The starting design is a 67-residue minibinder that lays two helices against a largely helical face of a GAF domain-containing protein from Heterotrichida. All structures and binding effects described here come from computation, not measurement.

Target: MEKAQLYQEVLNELSEFFSHYQNLSDIAIMTTISSVIHMKFPQLVFVGFYITREANAVKYLEVGPYQGKVLACAKIDIGNGVCGTSAQRKQTIVVEDVNRFETYIACDCASKSEIVVPVLHNDEVTSVLDIDSDVLGYFTEVDKEWLERIISSFLTN

Starting design: DLRGYTPEEKAAQEAAWLARLRELLPQRQAVVDDPENGDSPAGRARRSELLDQFVATAQAIRRARRQ

The predicted pose of the binder on its target:
């Protein structure tokens, strides 16, 4: 089954599921997005969100809802790793090979490729969607385009 | 924006948006399933347009529910 078809099924399932609820919190929405993506792509190592936090005027990312085969990093500094870079640049980052990414942070040994999509509210990153695969070059422009649309549909205003 | 709508009007508008979401993905699939025109420049543009309409409709529901 093509990736585009799997992503369309994700959109459909999320839309149908959320149609039954009023005023779900962003955490509930993130939990559901992570679960549905992982159900459609069960081979993925990690599907989850990191939440922007601030302590002593320093922003960082803290692990939020996720599905996966590994324990996630609990905290990631802005500007470090793929997640920290996505938050810093306010852009989706697609990494073909994590071992070639300059600031890569290895929280587990299984990941080989990664995509991170920022969630923006009023031009600020409030969280990132992080997805890891144990297959080199797993993520492409197809994944970026679909994941950005999933985030825009259910988490951004 | 549903401010000023009665509860009945709000429910009807939301039902219309939900029905539109349910139409959009099958409409996109019909373009994908067209072996001659689905992957042409016009077909790819139509597929993208249907997804953009999906996003806009989903955002409208989200905004209305948060009011």
């Amino acid at each position: 089954m093509e990736k585009a078809q799997l992503y369309q099924e994700v959109l459909n399932e999320l839309s149908e599921f959320f149609s039954h609820y009023q005023n779900l919190s962003d955490i509930a929405i993130m939990t559901t997005i992570s679960s549905v993506i992982h159900m459609k792509f069960p081979q993925l190592v990690f599907v989850g969100f990191y939440i922007t936090r601030e302590a002593n005027a320093v922003k960082y990312l803290e692990v939020g809802p996720y599905q996966g085969k590994v324990l996630a990093c609990a905290k990631i500094d802005i500007g470090n790793g793929v997640c920290g870079t996505s938050a810093q640049r306010k852009q989706t980052i697609v990494v073909e090979d994590v071992n070639r990414f300059e600031t890569y942070i290895a929280c587990d040994c299984a990941s080989k490729s990664e995509i991170v999509v920022p969630v923006l509210h009023n031009d600020e990153v409030t969280s990132v969607l992080d997805i890891d695969s144990d297959v080199l070059g797993y993520f492409t422009e197809v994944d970026k385009e679909w994941l950005e649309r999933i985030i825009s549909s259910f988490l951004t205003n | 924006d549903l401010r000023g709508y009665t509860p009945e009007e709000k429910a009807a508008q939301e039902a219309a948006w939900l029905a539109r979401l349910r139409e959009l993905l099958p409409q996109r699939q019909a373009v994908v399933d067209d072996p001659e025109n689905g992957d042409s420049p016009a077909g790819r543009a139509r597929r993208s347009e249907l997804l953009d309409q999906f996003v806009a409709t989903a955002q409208a529901i989200r905004r209305a529910r948060r009011q």

The binder's first helix runs along target residues Gln8 to Gln22. Its second sets Leu51, Phe54 and Val55 against the target's Leu11, Trp146, Arg149 and Phe154, while binder Arg62 and Arg65 reach the target's backbone. Each candidate mutates the binder and is compared with the parent, the best design so far.

## Candidate 1

Q: What does Arg28→Ile do in the first helix?

A: It is predicted to be beneficial, and the candidate becomes the parent. Arginine hydrogen-bonds to target Gln8 and touches Trp146; isoleucine simply rests against Gln8. Nearby, binder Gln29 gains a hydrogen bond to target Asn12 and binder Val32 meets target Ala4, although binder Arg22 loses its salt bridge to target Glu16. A compact side chain may let this end of the helix settle better.

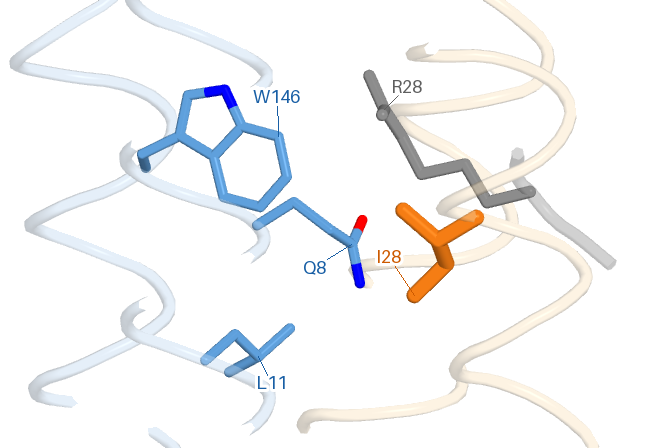
Arg28→Ile beside target Gln8, Leu11 and Trp146, with the old side chain gray, the new one orange and the target's residues blue. Here and below, any dashes link polar atoms that lie close in one sampled model; the text counts only contacts that most of the models share.

## Candidate 2

Q: How does Asp33→Ala/Leu51→Val/Arg62→Thr fare?

A: It is predicted to be strongly deleterious, with no reliable binding arrangement. In the parent, Asp33 hydrogen-bonds to target Gln5, Leu51 covers target Trp146 and Arg149, and Arg62 hydrogen-bonds along target Leu155 to Asn157. All the replacements are shorter and may fall out of reach, but their effects cannot be separated.

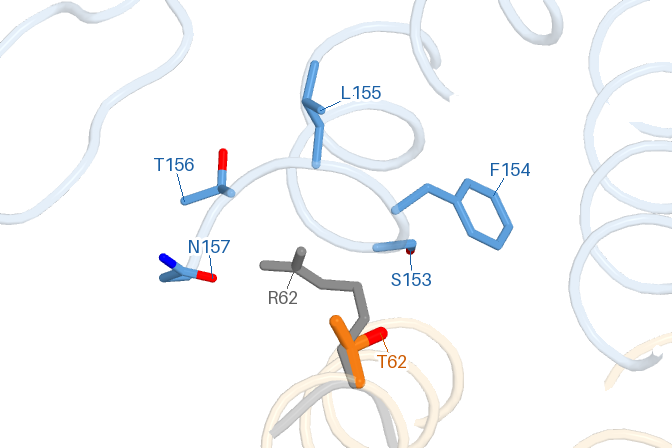
Arg62→Thr, overlaid on the parent's pose, near target Ser153 to Asn157.

## Candidate 3

Q: What follows from Leu18→Lys/Arg47→Val/Val55→Ile?

A: The modelled interaction gets much weaker, and the binder's placement becomes uncertain. Leu18 normally lies against target Ser19, and Val55 against target Arg149 and Ser152. Arg47 touches target Trp146 and forms a salt bridge with Glu145 that valine cannot make, one plausible cost among several.

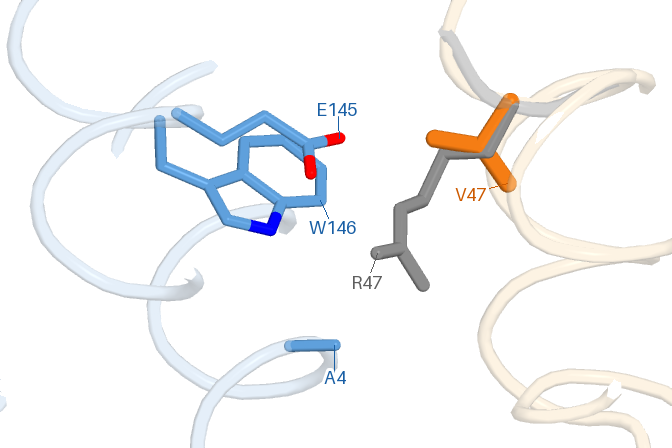
Arg47→Val, overlaid on the parent's pose, near target Ala4, Glu145 and Trp146.

## Candidate 4

Q: What is the effect of Glu14→Asp/Leu21→Glu/Ala60→Lys?

A: The modelled interaction gets stronger, and all three mutations join the parent. Leu21 only grazes target Ser15, whereas glutamate accepts a hydrogen bond from it. Position 14 gives up a faint contact with target Gln22, and position 60 has no lasting target contact either way. The new bond is an appealing explanation, but Glu21 is not tested alone.

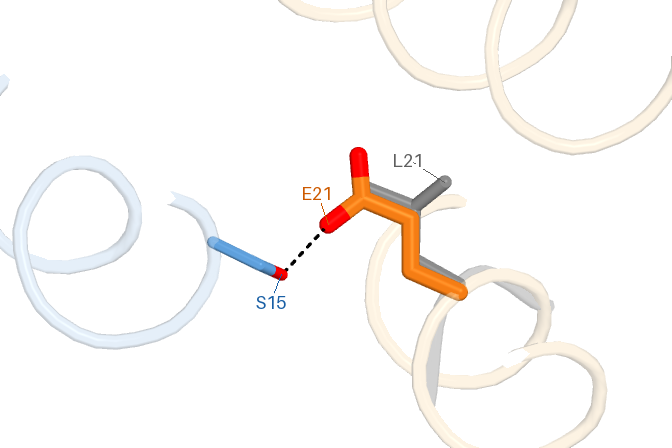
Leu21→Glu beside target Ser15.

## Candidate 5

Q: What happens with Arg65→Met, near the end of the second helix?

A: The predicted effect is severely deleterious. Arginine hydrogen-bonds to the backbone of target Phe18, Ser19 and Tyr21. Methionine still leans on target Gln22, but its side chain has no such donors, which probably explains the loss. A new hydrogen bond from binder Arg22 to target Ser19 does not compensate.

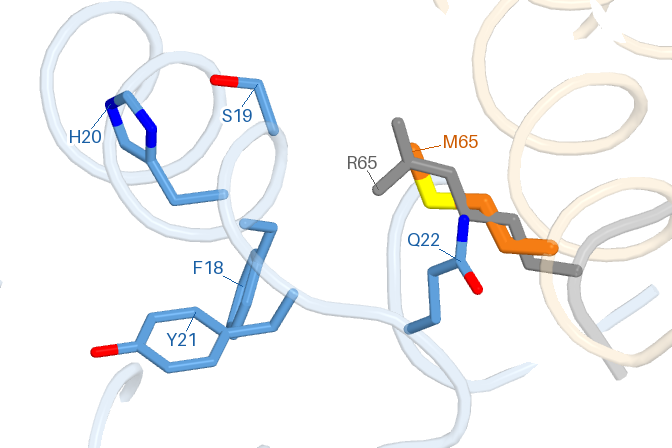
Arg65→Met beside target Phe18 to Gln22.

## Candidate 6

Q: How does Ile28→Leu/Gln29→Glu/Ala64→Gly compare with the parent?

A: It makes the modelled interaction far weaker. Leu28 keeps the contact with target Gln8 and adds Trp146, while Glu29 trades a backbone hydrogen bond to target Gln8 for a bond to Asn12. These contacts hardly explain so large a drop. Position 64 has no steady partner on the target, but glycine there might loosen the helix that carries Arg65.

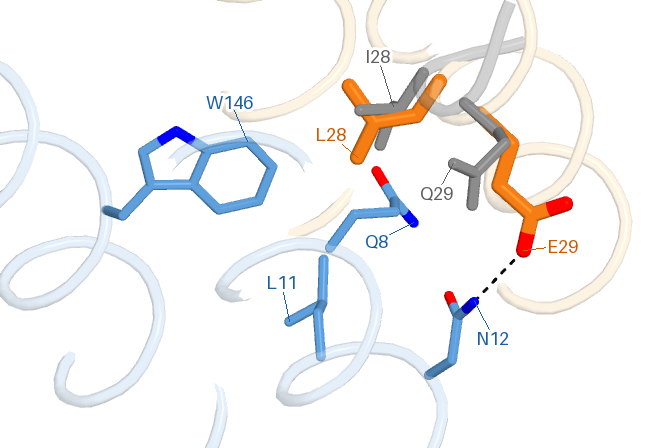
Ile28→Leu and Gln29→Glu near target Gln8, Leu11, Asn12 and Trp146.

## Candidate 7

Q: What does Arg65→Asn do?

A: It is predicted to be highly deleterious. Like methionine, asparagine keeps touching target Gln22 but loses the bonds to the backbone of Phe18, Ser19 and Tyr21. Its amide can donate hydrogen bonds, so polarity alone seems insufficient: the site probably needs arginine's reach and charged tip.

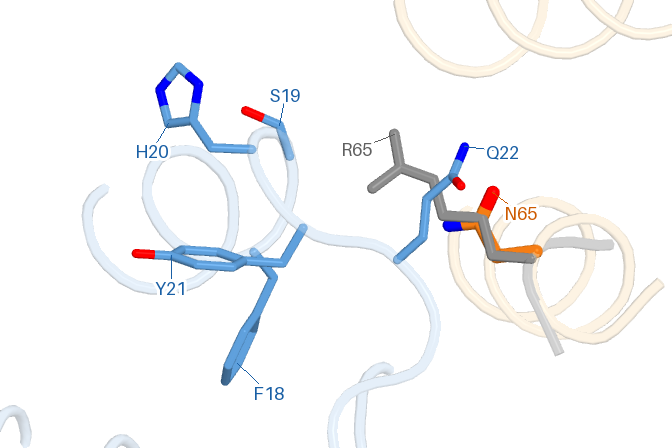
Arg65→Asn beside target Phe18 to Gln22.

## Candidate 8

Q: What comes of Leu25→Glu, in the first helix?

A: The modelled interaction gets weaker. Leucine sits against target Leu11; glutamate instead contacts target Asn12, with a backbone hydrogen bond to Gln8. Binder Phe54 also loses touch with target Phe154, suggesting that a charge disturbs this hydrophobic cluster.

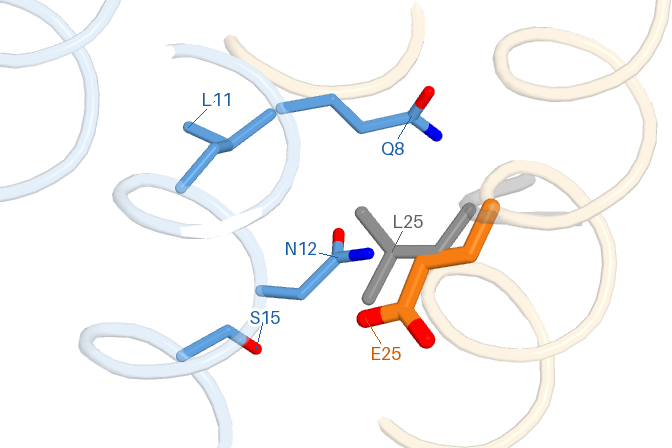
Leu25→Glu near target Gln8, Leu11, Asn12 and Ser15.

## Candidate 9

Q: How does Val55→Ala fare in the middle of the second helix?

A: It is predicted to be neutral, and the parent stays. Valine touches target Arg149 and Ser152, whereas alanine meets Ser153, and binder Ile28 picks up target Trp146. Valine's extra bulk appears dispensable.

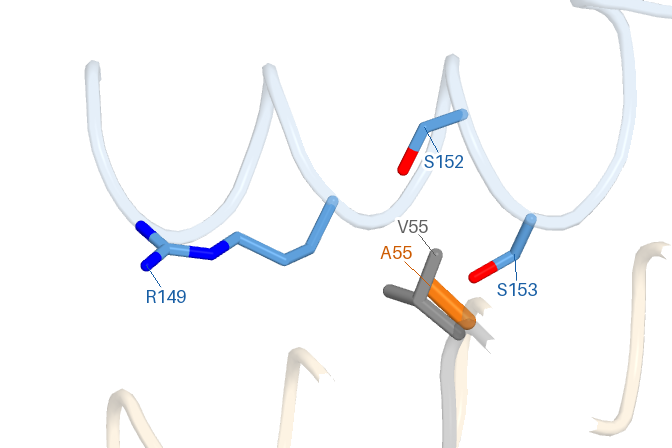
Val55→Ala near target Arg149, Ser152 and Ser153.

## Candidate 10

Q: What is the result of Asp33→Leu/Arg62→Ile/Arg66→Asn?

A: A large deleterious effect is predicted, with no dependable pose. The parent's Asp33 only brushes target Gln5, as Arg66 does target Asn23 and Asn157. Arg62, however, lies across target Phe154 to Thr156 and hydrogen-bonds to the backbone of Ser153 and Thr156. Isoleucine's side chain cannot make those bonds, so it is the likeliest cause, though not an isolated one.

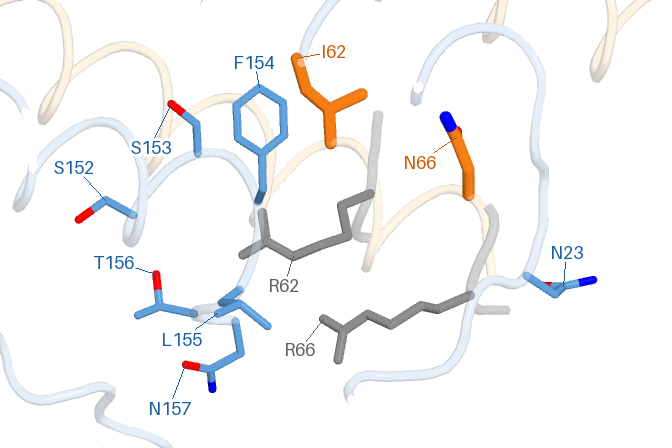
Arg62→Ile and Arg66→Asn, overlaid on the parent's pose, near target Asn23 and Ser152 to Asn157.

## Candidate 11

Q: What does Tyr5→Arg/Val55→Ala/Gln59→Arg do?

A: The modelled interaction stays about the same, so the parent is kept. Loop position 5 has no persistent target contact, and Ala55 rests on target Ser152 and Ser153. Arg59 replaces glutamine's hydrogen bond to the target's Ser152 backbone with glancing contacts. Binder Arg66 gains a salt bridge to target Asp26, which may offset that loss.

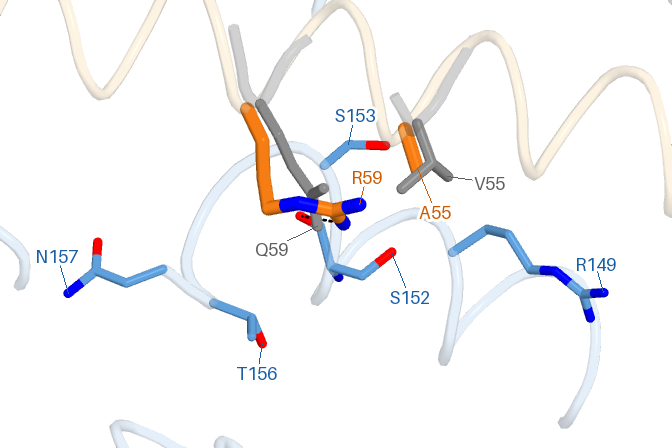
Val55→Ala and Gln59→Arg near target Arg149, Ser152, Ser153, Thr156 and Asn157.

## Candidate 12

Q: What happens with Ser48→Tyr, early in the second helix?

A: The modelled interaction weakens sharply, leaving no convincing pose. Serine hydrogen-bonds to target Arg149. Tyrosine also has a hydroxyl, but carries it on a large ring that probably does not fit here.

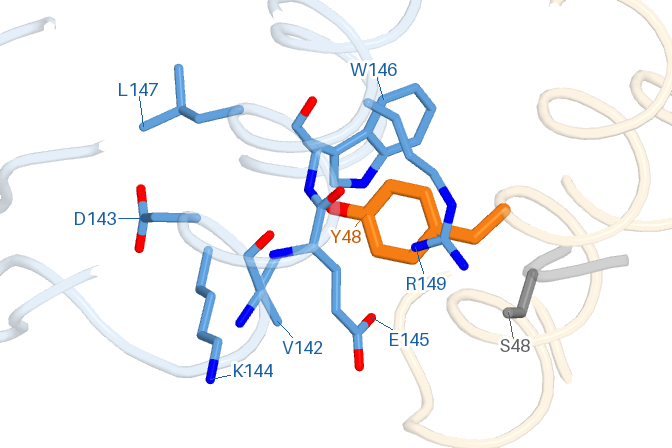
Ser48→Tyr, overlaid on the parent's pose, near target Val142 to Leu147 and Arg149.

## Candidate 13

Q: How does Leu51→Glu/Gln59→Arg/Arg66→Glu fare?

A: The combination is predicted to be very deleterious, and docking becomes unreliable. Arg59 is tolerated in candidate 11, which points toward the glutamates. Glu51 puts a charge where leucine covers target Trp146 and Arg149, and Glu66 reverses the charge of a lightly engaged residue near target Asn23 and Asn157.

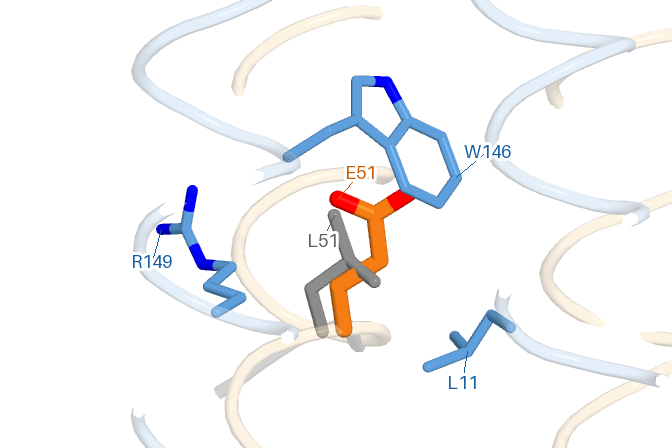
Leu51→Glu, overlaid on the parent's pose, near target Leu11, Trp146 and Arg149.

## Candidate 14

Q: What follows from Glu21→Leu/Pro35→Leu/Gln59→Asp?

A: The modelled interaction is far weaker, with no trustworthy placement. Leu21 cannot keep glutamate's bond to target Ser15, and Asp59 cannot donate to the target's Ser152 backbone as glutamine can. Pro35 has no steady target contact but may shape the binder's loop. Any of these could contribute.

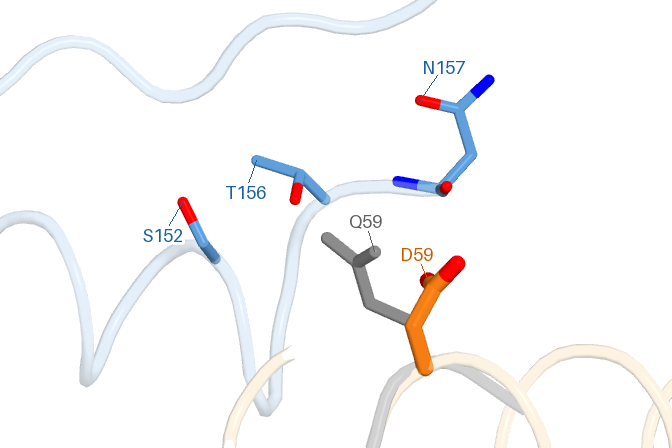
Gln59→Asp, overlaid on the parent's pose, near target Ser152, Thr156 and Asn157.

## Candidate 15

Q: What is the effect of Arg63→Glu?

A: It is predicted to be strongly deleterious, and the pose is no longer well defined. Arginine hydrogen-bonds to the backbone of Asn157, the last residue of the target sequence. Glutamate cannot donate that bond and may be repelled by the chain's terminal carboxylate.

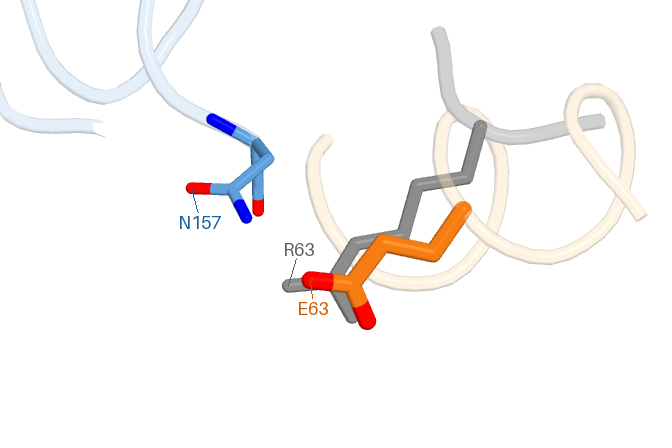
Arg63→Glu, overlaid on the parent's pose, near target Asn157.

## Candidate 16

Q: What does Leu18→Ala/Val55→Phe/Arg66→Tyr do?

A: The modelled interaction gets much weaker, without a credible pose. Ala18 shortens the side chain that meets target Ser19, and Tyr66 replaces a marginal contact. Phe55 may crowd target Arg149 and Ser152, where valine fits and alanine is tolerated, but the accompanying mutations leave this uncertain.

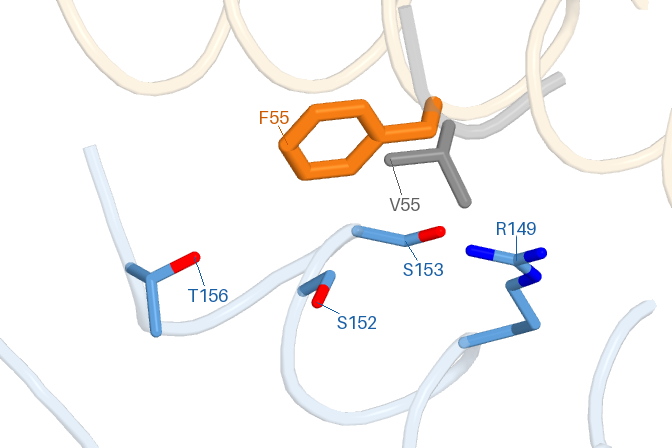
Val55→Phe, overlaid on the parent's pose, near target Arg149, Ser152, Ser153 and Thr156.

## The overall best design

Candidate 4 is the best, carrying Glu14→Asp/Leu21→Glu/Arg28→Ile/Ala60→Lys. Its interface is confidently modelled, and its predicted interaction is far stronger than the starting design's.

Final design: DLRGYTPEEKAAQDAAWLARERELLPQIQAVVDDPENGDSPAGRARRSELLDQFVATAQKIRRARRQ

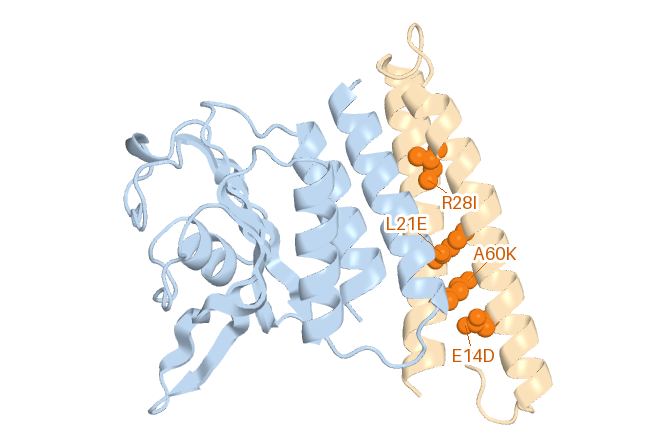
The whole final complex, with the target pale blue, the binder pale orange and the side chains that differ from the start as orange spheres.

## What this target wants

The predictions favor a hydrophobic center, with binder Leu25 and Phe54 on target Leu11, Leu51 on target Trp146, and Ile28 rather than arginine against target Gln8. Around it they favor long, positively charged donors to the target's backbone: Arg65, Arg63 and, on less direct evidence, Arg62.

Target Arg149 is predicted to suit a small polar residue at binder position 48, alongside a salt bridge from Asp52, which is never varied. Binder Arg47 facing target Glu145 and binder Glu21 facing target Ser15 look useful, though neither is tested alone. Position 55 accepts valine or alanine.

The predictions argue against methionine or asparagine at 65, glutamate at 25 or 63, and tyrosine at 48. More tentatively, they discourage shortening Arg62, replacing Leu51 or enlarging Val55.